Antibody recognition of a DUF4911 domain-containing protein

A methionine at the end of a helix, just ahead of a proline-glycine loop, marks the site considered here on a DUF4911 domain-containing protein from Planctomycetota. The binder is an antibody Fv.

Target: MEFQTVGQEKDRFYSRLSMIPGIRPMPSVGDWILLQVARPAEVARRVARKFDATIISVPRHVDGAVRVTVRDPKTNERLLRTLREAVA

Starting design: VH: QVQLVESGGGVVQPGRSLRLSCAASGFTFRYDPMHWVRQAPGKGLEWVAIIGKASDDKYYADSVKGRFTISRDNSKNTLHLQMNSLRAEDTAIYYCARQQYFFTPDYIARAMGVWGQGTTVTVSS VL: QSVLTQPPSVSEAPRQRVTISCSGSSSKFRRMHVNWYQQFPGKAPKLLIYYNNQRPSGVSDRFSGSKSGTSASLAISGLQSEDEAYYYCAALDTSRNVWVFGGGTKLTVL

Co-folded model of the target and the binder:
């Protein structure tokens, strides 16, 4: 039986994010990904309405970006759909 | 300086296979989506495929689905296109291209901003 | 599948303005963003316009883009002989994650 590692899921999630029009993921270390987006506060609010408060935030020291938490594959798939809608 | 160099083109008979390579330099290759685009003699551009950071995150034009496989080796900074069951209509110059992102106040736009000079594939009986 | 239609050729005298059209066959085109590529014979394509009307660094302001509804346009003002090339519009079909190119337009400077 093969298990996906956290690193493998992060790579998969990163790659999927890079396919969403209006988003640019940035390299990171840890269980989060920084996403370049237009109107980051608005994007964060739209996403947070459908998840808990820890899923997304607006970092204070990076303009034009949101920070998303990497979770389990099912949660990440739901986050991908929500992000696609939020940046549209 | 960002540079993309294709190789592996040649003359092959219909039904045979060919593998193209694209060597990338001057940027952090493993993070950027990469494309193949082709151009038949005297014809326009036709998008072929894209691959993301993850090796299974790939999409194809309908004209090549099931016959072509895009892949990448991030340790060697190379992009590949495995072309199987080749047909005469696959005859073209094949370009690799890097996806670039452009910041605007309204949107993060994307385009194929850097291109190689291409490698020629001829499928002829 | 989306189709982008361009005239096969356009021509105009030096110093004049020319417009190259790109029309989408799908209702999805209204929400797509159009890029334009320039290609000289024997050379790789070059990004000319992104996001309907934006120029990358190094592209002359003689080139401009626009988009409304079902149509996009590339305009070239002050035509020069070195503008003689093929021009392609392109758009991402987001529902299928595939890029579509127009058929290309050959520009001849008379």
């Amino acid at each position: 039986m093969e298990f996906q590692t956290v690193g493998q899921e992060k790579d998969r999630f990163y790659s999927r994010l890079s396919m969403i029009p209006g988003i640019r993921p940035m390299p990171s270390v840890g269980d989060w990904i920084l996403l370049q987006v237009a109107r980051p506060a608005e994007v964060a609010r739209r996403v947070a309405r459908k998840f808990d408060a820890t899923i997304i935030s607006v970092p204070r020291h990076v303009d034009g970006a949101v920070r998303v938490t990497v979770r389990d594959p099912k949660t990440n798939e739901r986050l991908l759909r929500t992000l696609r809608e939020a940046v549209a | 300086q960002v540079q993309l160099v294709e190789s592996g083109g040649g003359v092959v008979q219909p039904g045979r296979s060919l593998r193209l390579s694209c060597a990338a330099s001057g940027f952090t290759f493993r993070y950027d989506p990469m494309h193949w685009v082709r151009q038949a003699p005297g014809k326009g551009l036709e998008w072929v495929a894209i691959i993301g950071k993850a090796s299974d995150d790939k999409y194809y034009a309908d004209s090549v689905k099931g016959r072509f496989t895009i892949s990448r080796d991030n340790s060697k900074n190379t992009l590949h296109l495995q072309m199987n069951s080749l047909r005469a209509e696959d005859t073209a110059i094949y370009y690799c291209a890097r996806q670039q992102y452009f910041f605007t106040p309204d949107y993060i736009a994307r385009a194929m901003g850097v291109w190689g000079q291409g490698t020629t594939v001829t499928v002829s009986s | 599948q989306s189709v982008l239609t361009q005239p096969p050729s356009v021509s105009e005298a030096p110093r004049q303005r020319v417009t190259i059209s790109c029309s989408g066959s799908s209702s999805k085109f209204r929400r797509m963003h159009v890029n334009w590529y320039q290609q000289f014979p024997g050379k790789a394509p070059k990004l000319l316009i992104y996001y309907n009307n934006q120029r990358p660094s190094g592209v002359s302001d003689r080139f401009s883009g626009s988009k409304s509804g079902t149509s996009a346009s590339l305009a070239i003002s002050g035509l020069q002989s070195e503008d003689e090339a093929y021009y392609y519009c392109a758009a991402l079909d987001t529902s299928r994650n595939v890029w579509v190119f127009g058929g290309g337009t050959k520009l001849t400077v008379l």

Binder residues carry the label VH or VL, and target residues carry none. Numbering runs sequentially along each chain. All structures and outcomes are computed predictions, untested by experiment.

Trial 1. VH G52S, VH Y101G and VH F103W alter a glycine grazing S15 and M19, a tyrosine against R24 and a phenylalanine against Q36. Their predicted effect is to weaken binding greatly. No reliable arrangement of the complex emerges. Removing the ring beside R24 is a plausible cause, though either enlarged side chain could also crowd the interface.

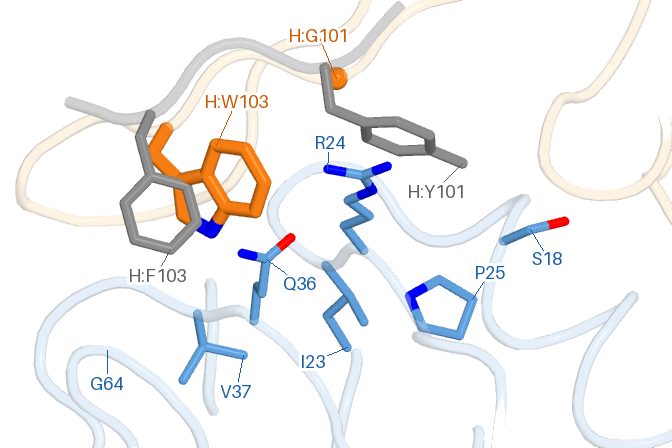
VH F103W and VH Y101G near R24 and Q36, overlaid on the earlier pose, with old side chains gray, new ones orange and target residues blue. Only one of the repeated predictions is pictured each time, with dashes for its possible hydrogen bonds; the discussion ignores those that don't recur across predictions.

Trial 2. VH I50F and VH D57E change two residues lying against M19, the second also hydrogen-bonded to S15, while VL T94Q changes a contact with P21. Relative to the starting design, this variant sharply reduces predicted binding. Its placement is uncertain. All three side chains grow, which suggests limited room around the helix and loop.

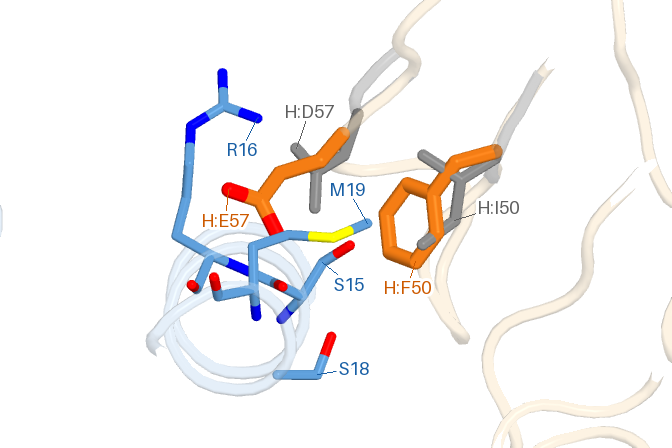
VH D57E and VH I50F near S15 and M19, overlaid on the earlier pose.

Trial 3. VH I50F comes with VH A54S, at a backbone hydrogen bond with S15, and VL L92P, at a contact with P21. The set is predicted to be strongly affinity-reducing. New contacts cannot be assigned. VH I50F is shared with trial 2, so a rigid ring may fit poorly against M19, but neither trial isolates it.

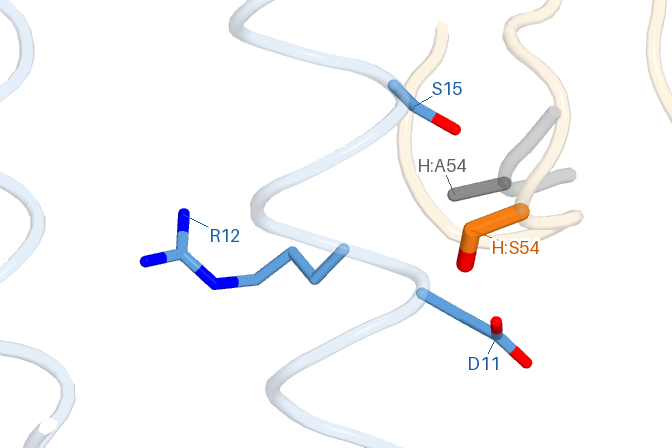
VH A54S beside D11, R12 and S15.

Trial 4. VH I108V trims a side chain touching G22, Q36 and V37, and VL T94S trims one touching P21. Binding rises in the model, and both mutations enter the best design so far. The valine gives up Q36, keeps G22 and V37, and forms a backbone-to-backbone hydrogen bond with G22. The serine still meets P21. A smaller side chain may let the two backbones approach, especially as G22 has no side chain in the way.

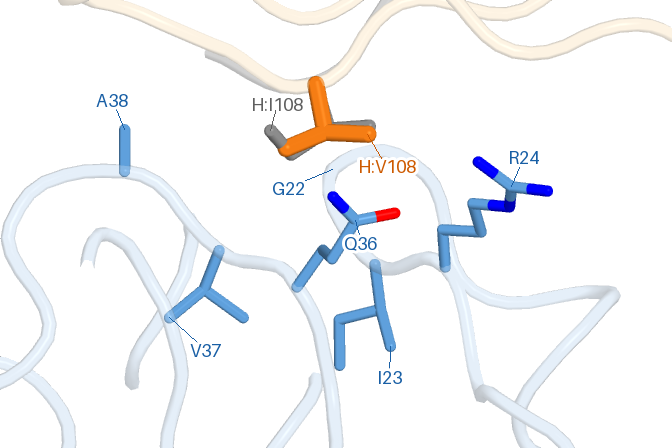
VH I108V beside G22, Q36 and V37.

Trial 5. VH Y59F removes a hydroxyl from a ring on M19, and VH V108Q replaces the valine on G22 and V37. VH Y101H replaces the tyrosine on R24, which now also hydrogen-bonds to the S18 backbone. The expectation is that these mutations weaken binding severely. The complex has no dependable geometry. Polar glutamine may suit the valine's niche poorly, and histidine is probably too short to reach S18.

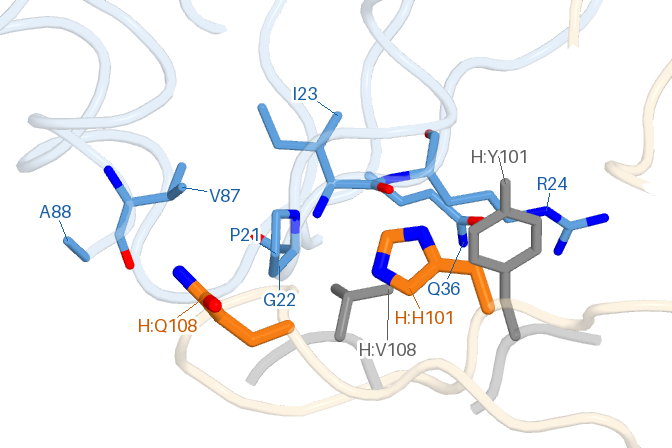
VH Y101H and VH V108Q near G22 and R24, overlaid on the earlier pose.

Trial 6. VH Y31F changes the ring on Y14 and P27, VH Y101V the link to S18 and R24, and VL L92Y a leucine now only brushing P21. In predicted binding, this is a long step backward from the best design so far. The contacts are unresolved, but valine offers neither the reach nor the hydroxyl of VH Y101, which may contribute.

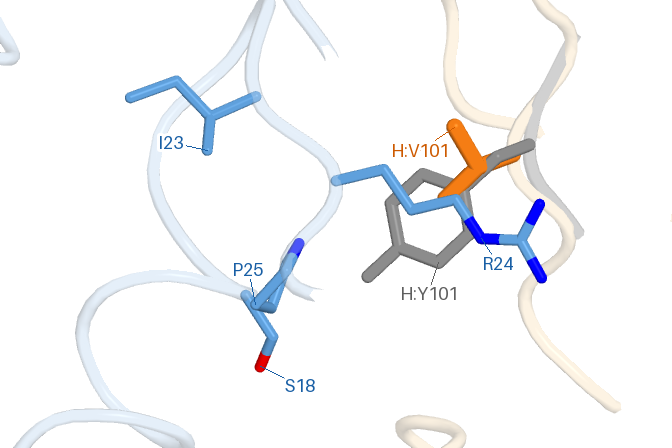
VH Y101V near S18 and R24, overlaid on the earlier pose.

Trial 7. VH Y31L replaces the ring on Y14 and P27, and VL L92S the leucine brushing P21. VH Y107I replaces a tyrosine that covers P21 and G22 and bonds to the G22 backbone. Their predicted effect is to strengthen binding, and all three are carried forward. VH L31 keeps only P27, VH I107 skims A38, and VL S92 has no lasting contact. Elsewhere, VH V108 gains I23, VH R110 gains P21, and VL S94 hydrogen-bonds to R84. VH K53 loses its packing against D11, VH D57 its contact with M19, and VH D106 its bond to R39. Since the mutated residues themselves lose contacts, the benefit may come from the interface resettling around the target loop.

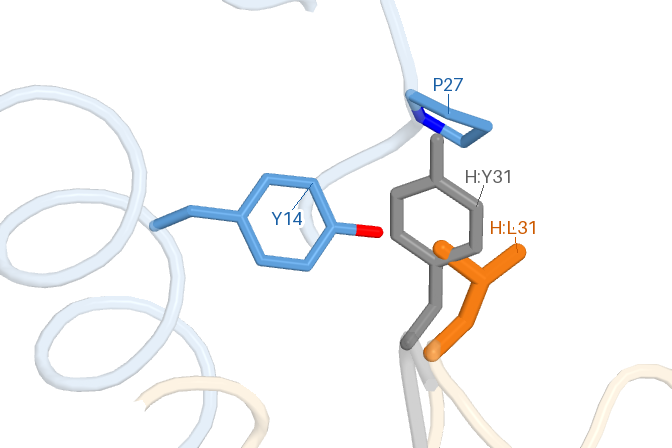
VH Y31L beside Y14 and P27.

Trial 8. VH P33I changes a proline against S18, VH F103A a ring across R24 and Q36, and VL S95G a serine just reaching R84. Compared with the best design so far, the variant greatly reduces computed binding. It finds no convincing position on the target. Alanine probably leaves R24 and Q36 uncovered, while losing proline and adding glycine could loosen the binder's loops.

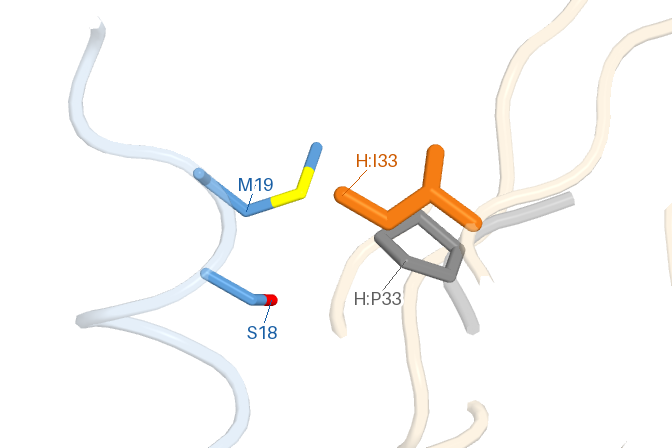
VH P33I beside S18 and M19.

Trial 9. VH I51T alters a marginal contact with M19, and VH Y101L the link to S18 and R24. VH R110Q shortens an arginine that lies on P21 and bonds to the M19 backbone. The prediction classes the set as strongly affinity-reducing. No trustworthy structure results. Leucine cannot replace the tyrosine's hydrogen bond, although the other mutations may share responsibility.

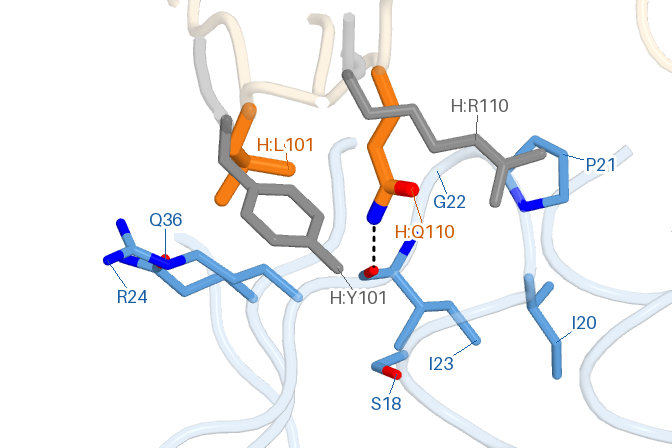
VH R110Q and VH Y101L beside S18, P21 and R24.

Trial 10. VH P33I again replaces the proline on S18, joined by VH G52R at the edge of S15 and M19 and VL S95D at the edge of R84. Modelled binding drops steeply. The binding mode is undetermined. Arginine may not fit where glycine sits close to the helix, a reading consistent with trial 1, but the recurring VH P33I is also a suspect.

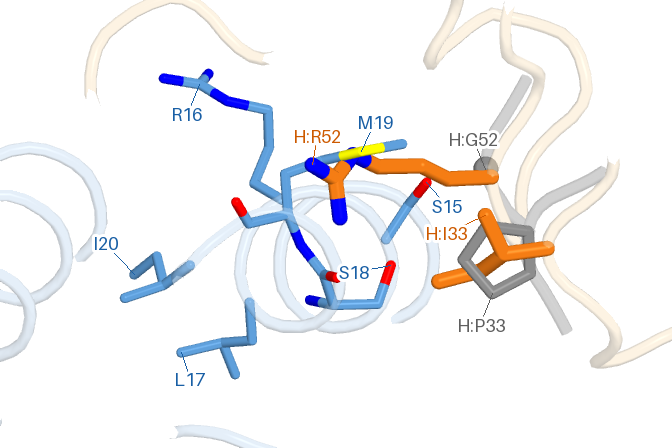
VH G52R and VH P33I near S15, S18 and M19, overlaid on the earlier pose.

Trial 11. VH I107V shortens the residue skimming A38. VL S94G removes a side chain that touches P21 and hydrogen-bonds to R84. The pair is expected to weaken binding. The valine still skims A38, whereas the glycine keeps only a backbone hydrogen bond with R84. The lost serine contacts are therefore the likelier cause.

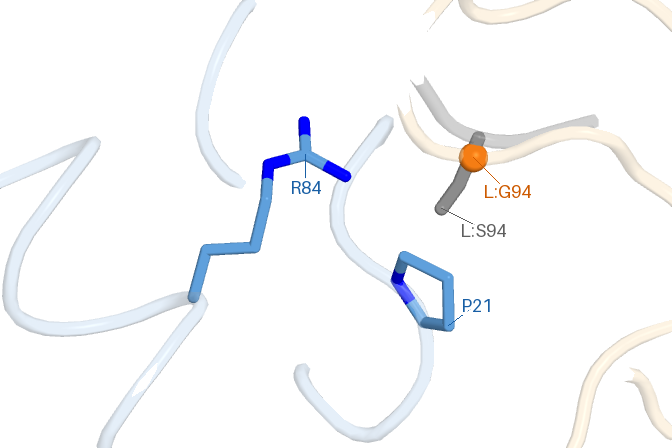
VL S94G beside P21 and R84.

Trial 12. VH Y101L replaces the tyrosine spanning S18 and R24, and VL N97S shortens an asparagine resting on M19. In predicted binding, the pair falls far behind the best design so far. Its contacts cannot be read with confidence. The result echoes trial 9 and suggests that hydrophobic bulk alone cannot stand in for this tyrosine.

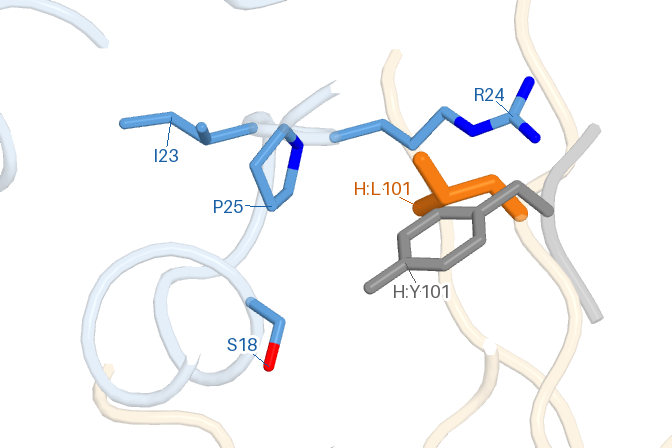
VH Y101L near S18 and R24, overlaid on the earlier pose.

Trial 13. VH R110M replaces the arginine on P21 and the M19 backbone. VH I107Y, near A38, and VL S92L, at a position without stable contact, restore starting residues. Their computed effect is to strengthen binding, and the variant becomes the best design so far. VH M110 loses the hydrogen bond but stays on P21, where VL L92 joins it. VH Y107 only skims A38, and VL N97 leaves M19. Two nonpolar side chains plausibly suit the proline ring, although their separate contributions are unknown. That the VL N97 contact can be spared also points toward VH Y101L as the cause in trial 12.

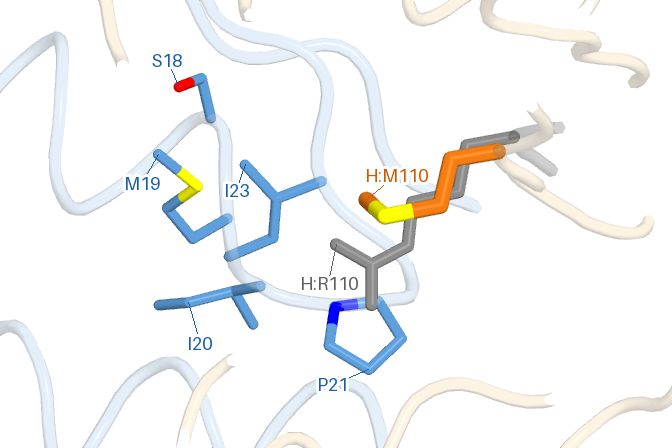
VH R110M beside M19, I20 and P21.

Trial 14. VH P33S changes the proline on S18, VH Y101Q the tyrosine on S18 and R24, and VH M110Y the methionine on P21. Against the best design so far, the variant reduces predicted binding by a wide margin. No clear docking arrangement remains. Glutamine can form hydrogen bonds but has no aromatic face for R24, and tyrosine may adapt to P21 less readily than flexible methionine.

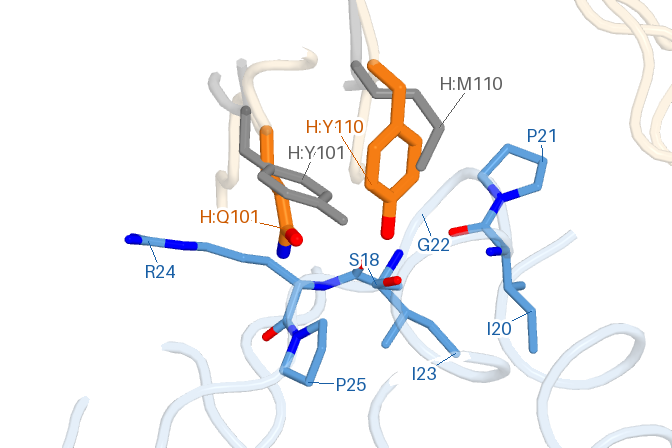
VH M110Y and VH Y101Q near S18, P21 and R24, overlaid on the earlier pose.

Trial 15. VH I51A and VH Y107R alter faint contacts with M19 and A38, respectively. VH D57Y replaces an aspartate hydrogen-bonded to S15 and the R16 backbone. The combination is predicted to be strongly affinity-reducing. The new interface is undefined. Losing the aspartate is the likeliest cause, since a large ring could hardly reproduce its close polar contacts.

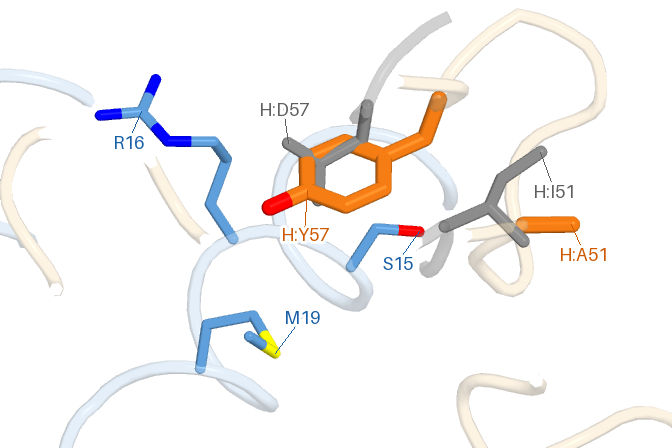
VH D57Y and VH I51A beside S15, R16 and M19.

The best design overall comes from trial 13 and is predicted to bind far better than the start. It carries VH Y31L, VH I108V, VH R110M and VL T94S.

Final design: VH: QVQLVESGGGVVQPGRSLRLSCAASGFTFRLDPMHWVRQAPGKGLEWVAIIGKASDDKYYADSVKGRFTISRDNSKNTLHLQMNSLRAEDTAIYYCARQQYFFTPDYVAMAMGVWGQGTTVTVSS VL: QSVLTQPPSVSEAPRQRVTISCSGSSSKFRRMHVNWYQQFPGKAPKLLIYYNNQRPSGVSDRFSGSKSGTSASLAISGLQSEDEAYYYCAALDSSRNVWVFGGGTKLTVL

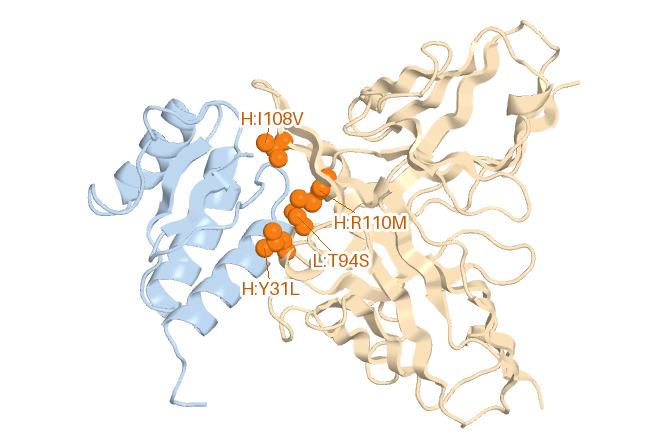
The final complex, with the target pale blue, the binder pale orange and side chains that differ from the start as orange spheres.

On the target loop, the predictions favor mostly nonpolar side chains of modest size. VH M110 and VL L92 lie against P21, VH V108 pairs its backbone with G22, and the small, polar VL S94 reaches both P21 and R84. Across R24 they favor aromatic rings, with VH Y101 also bonding to the S18 backbone and VH F103 extending to Q36.

Along the helix, they favor keeping VH I50 and VH Y59 around M19, VH P33 on S18, the short acid VH D57 at S15 and R16, and the salt bridge from VH K53 to D11. VH positions 31 and 107 accept some variation. The changes to avoid are replacing VH Y101 or VH P33, enlarging VH positions 50, 52 or 57, and stripping the side chain from VH F103 or VL S94. Each of these cautions is inferred from mutations made in combination.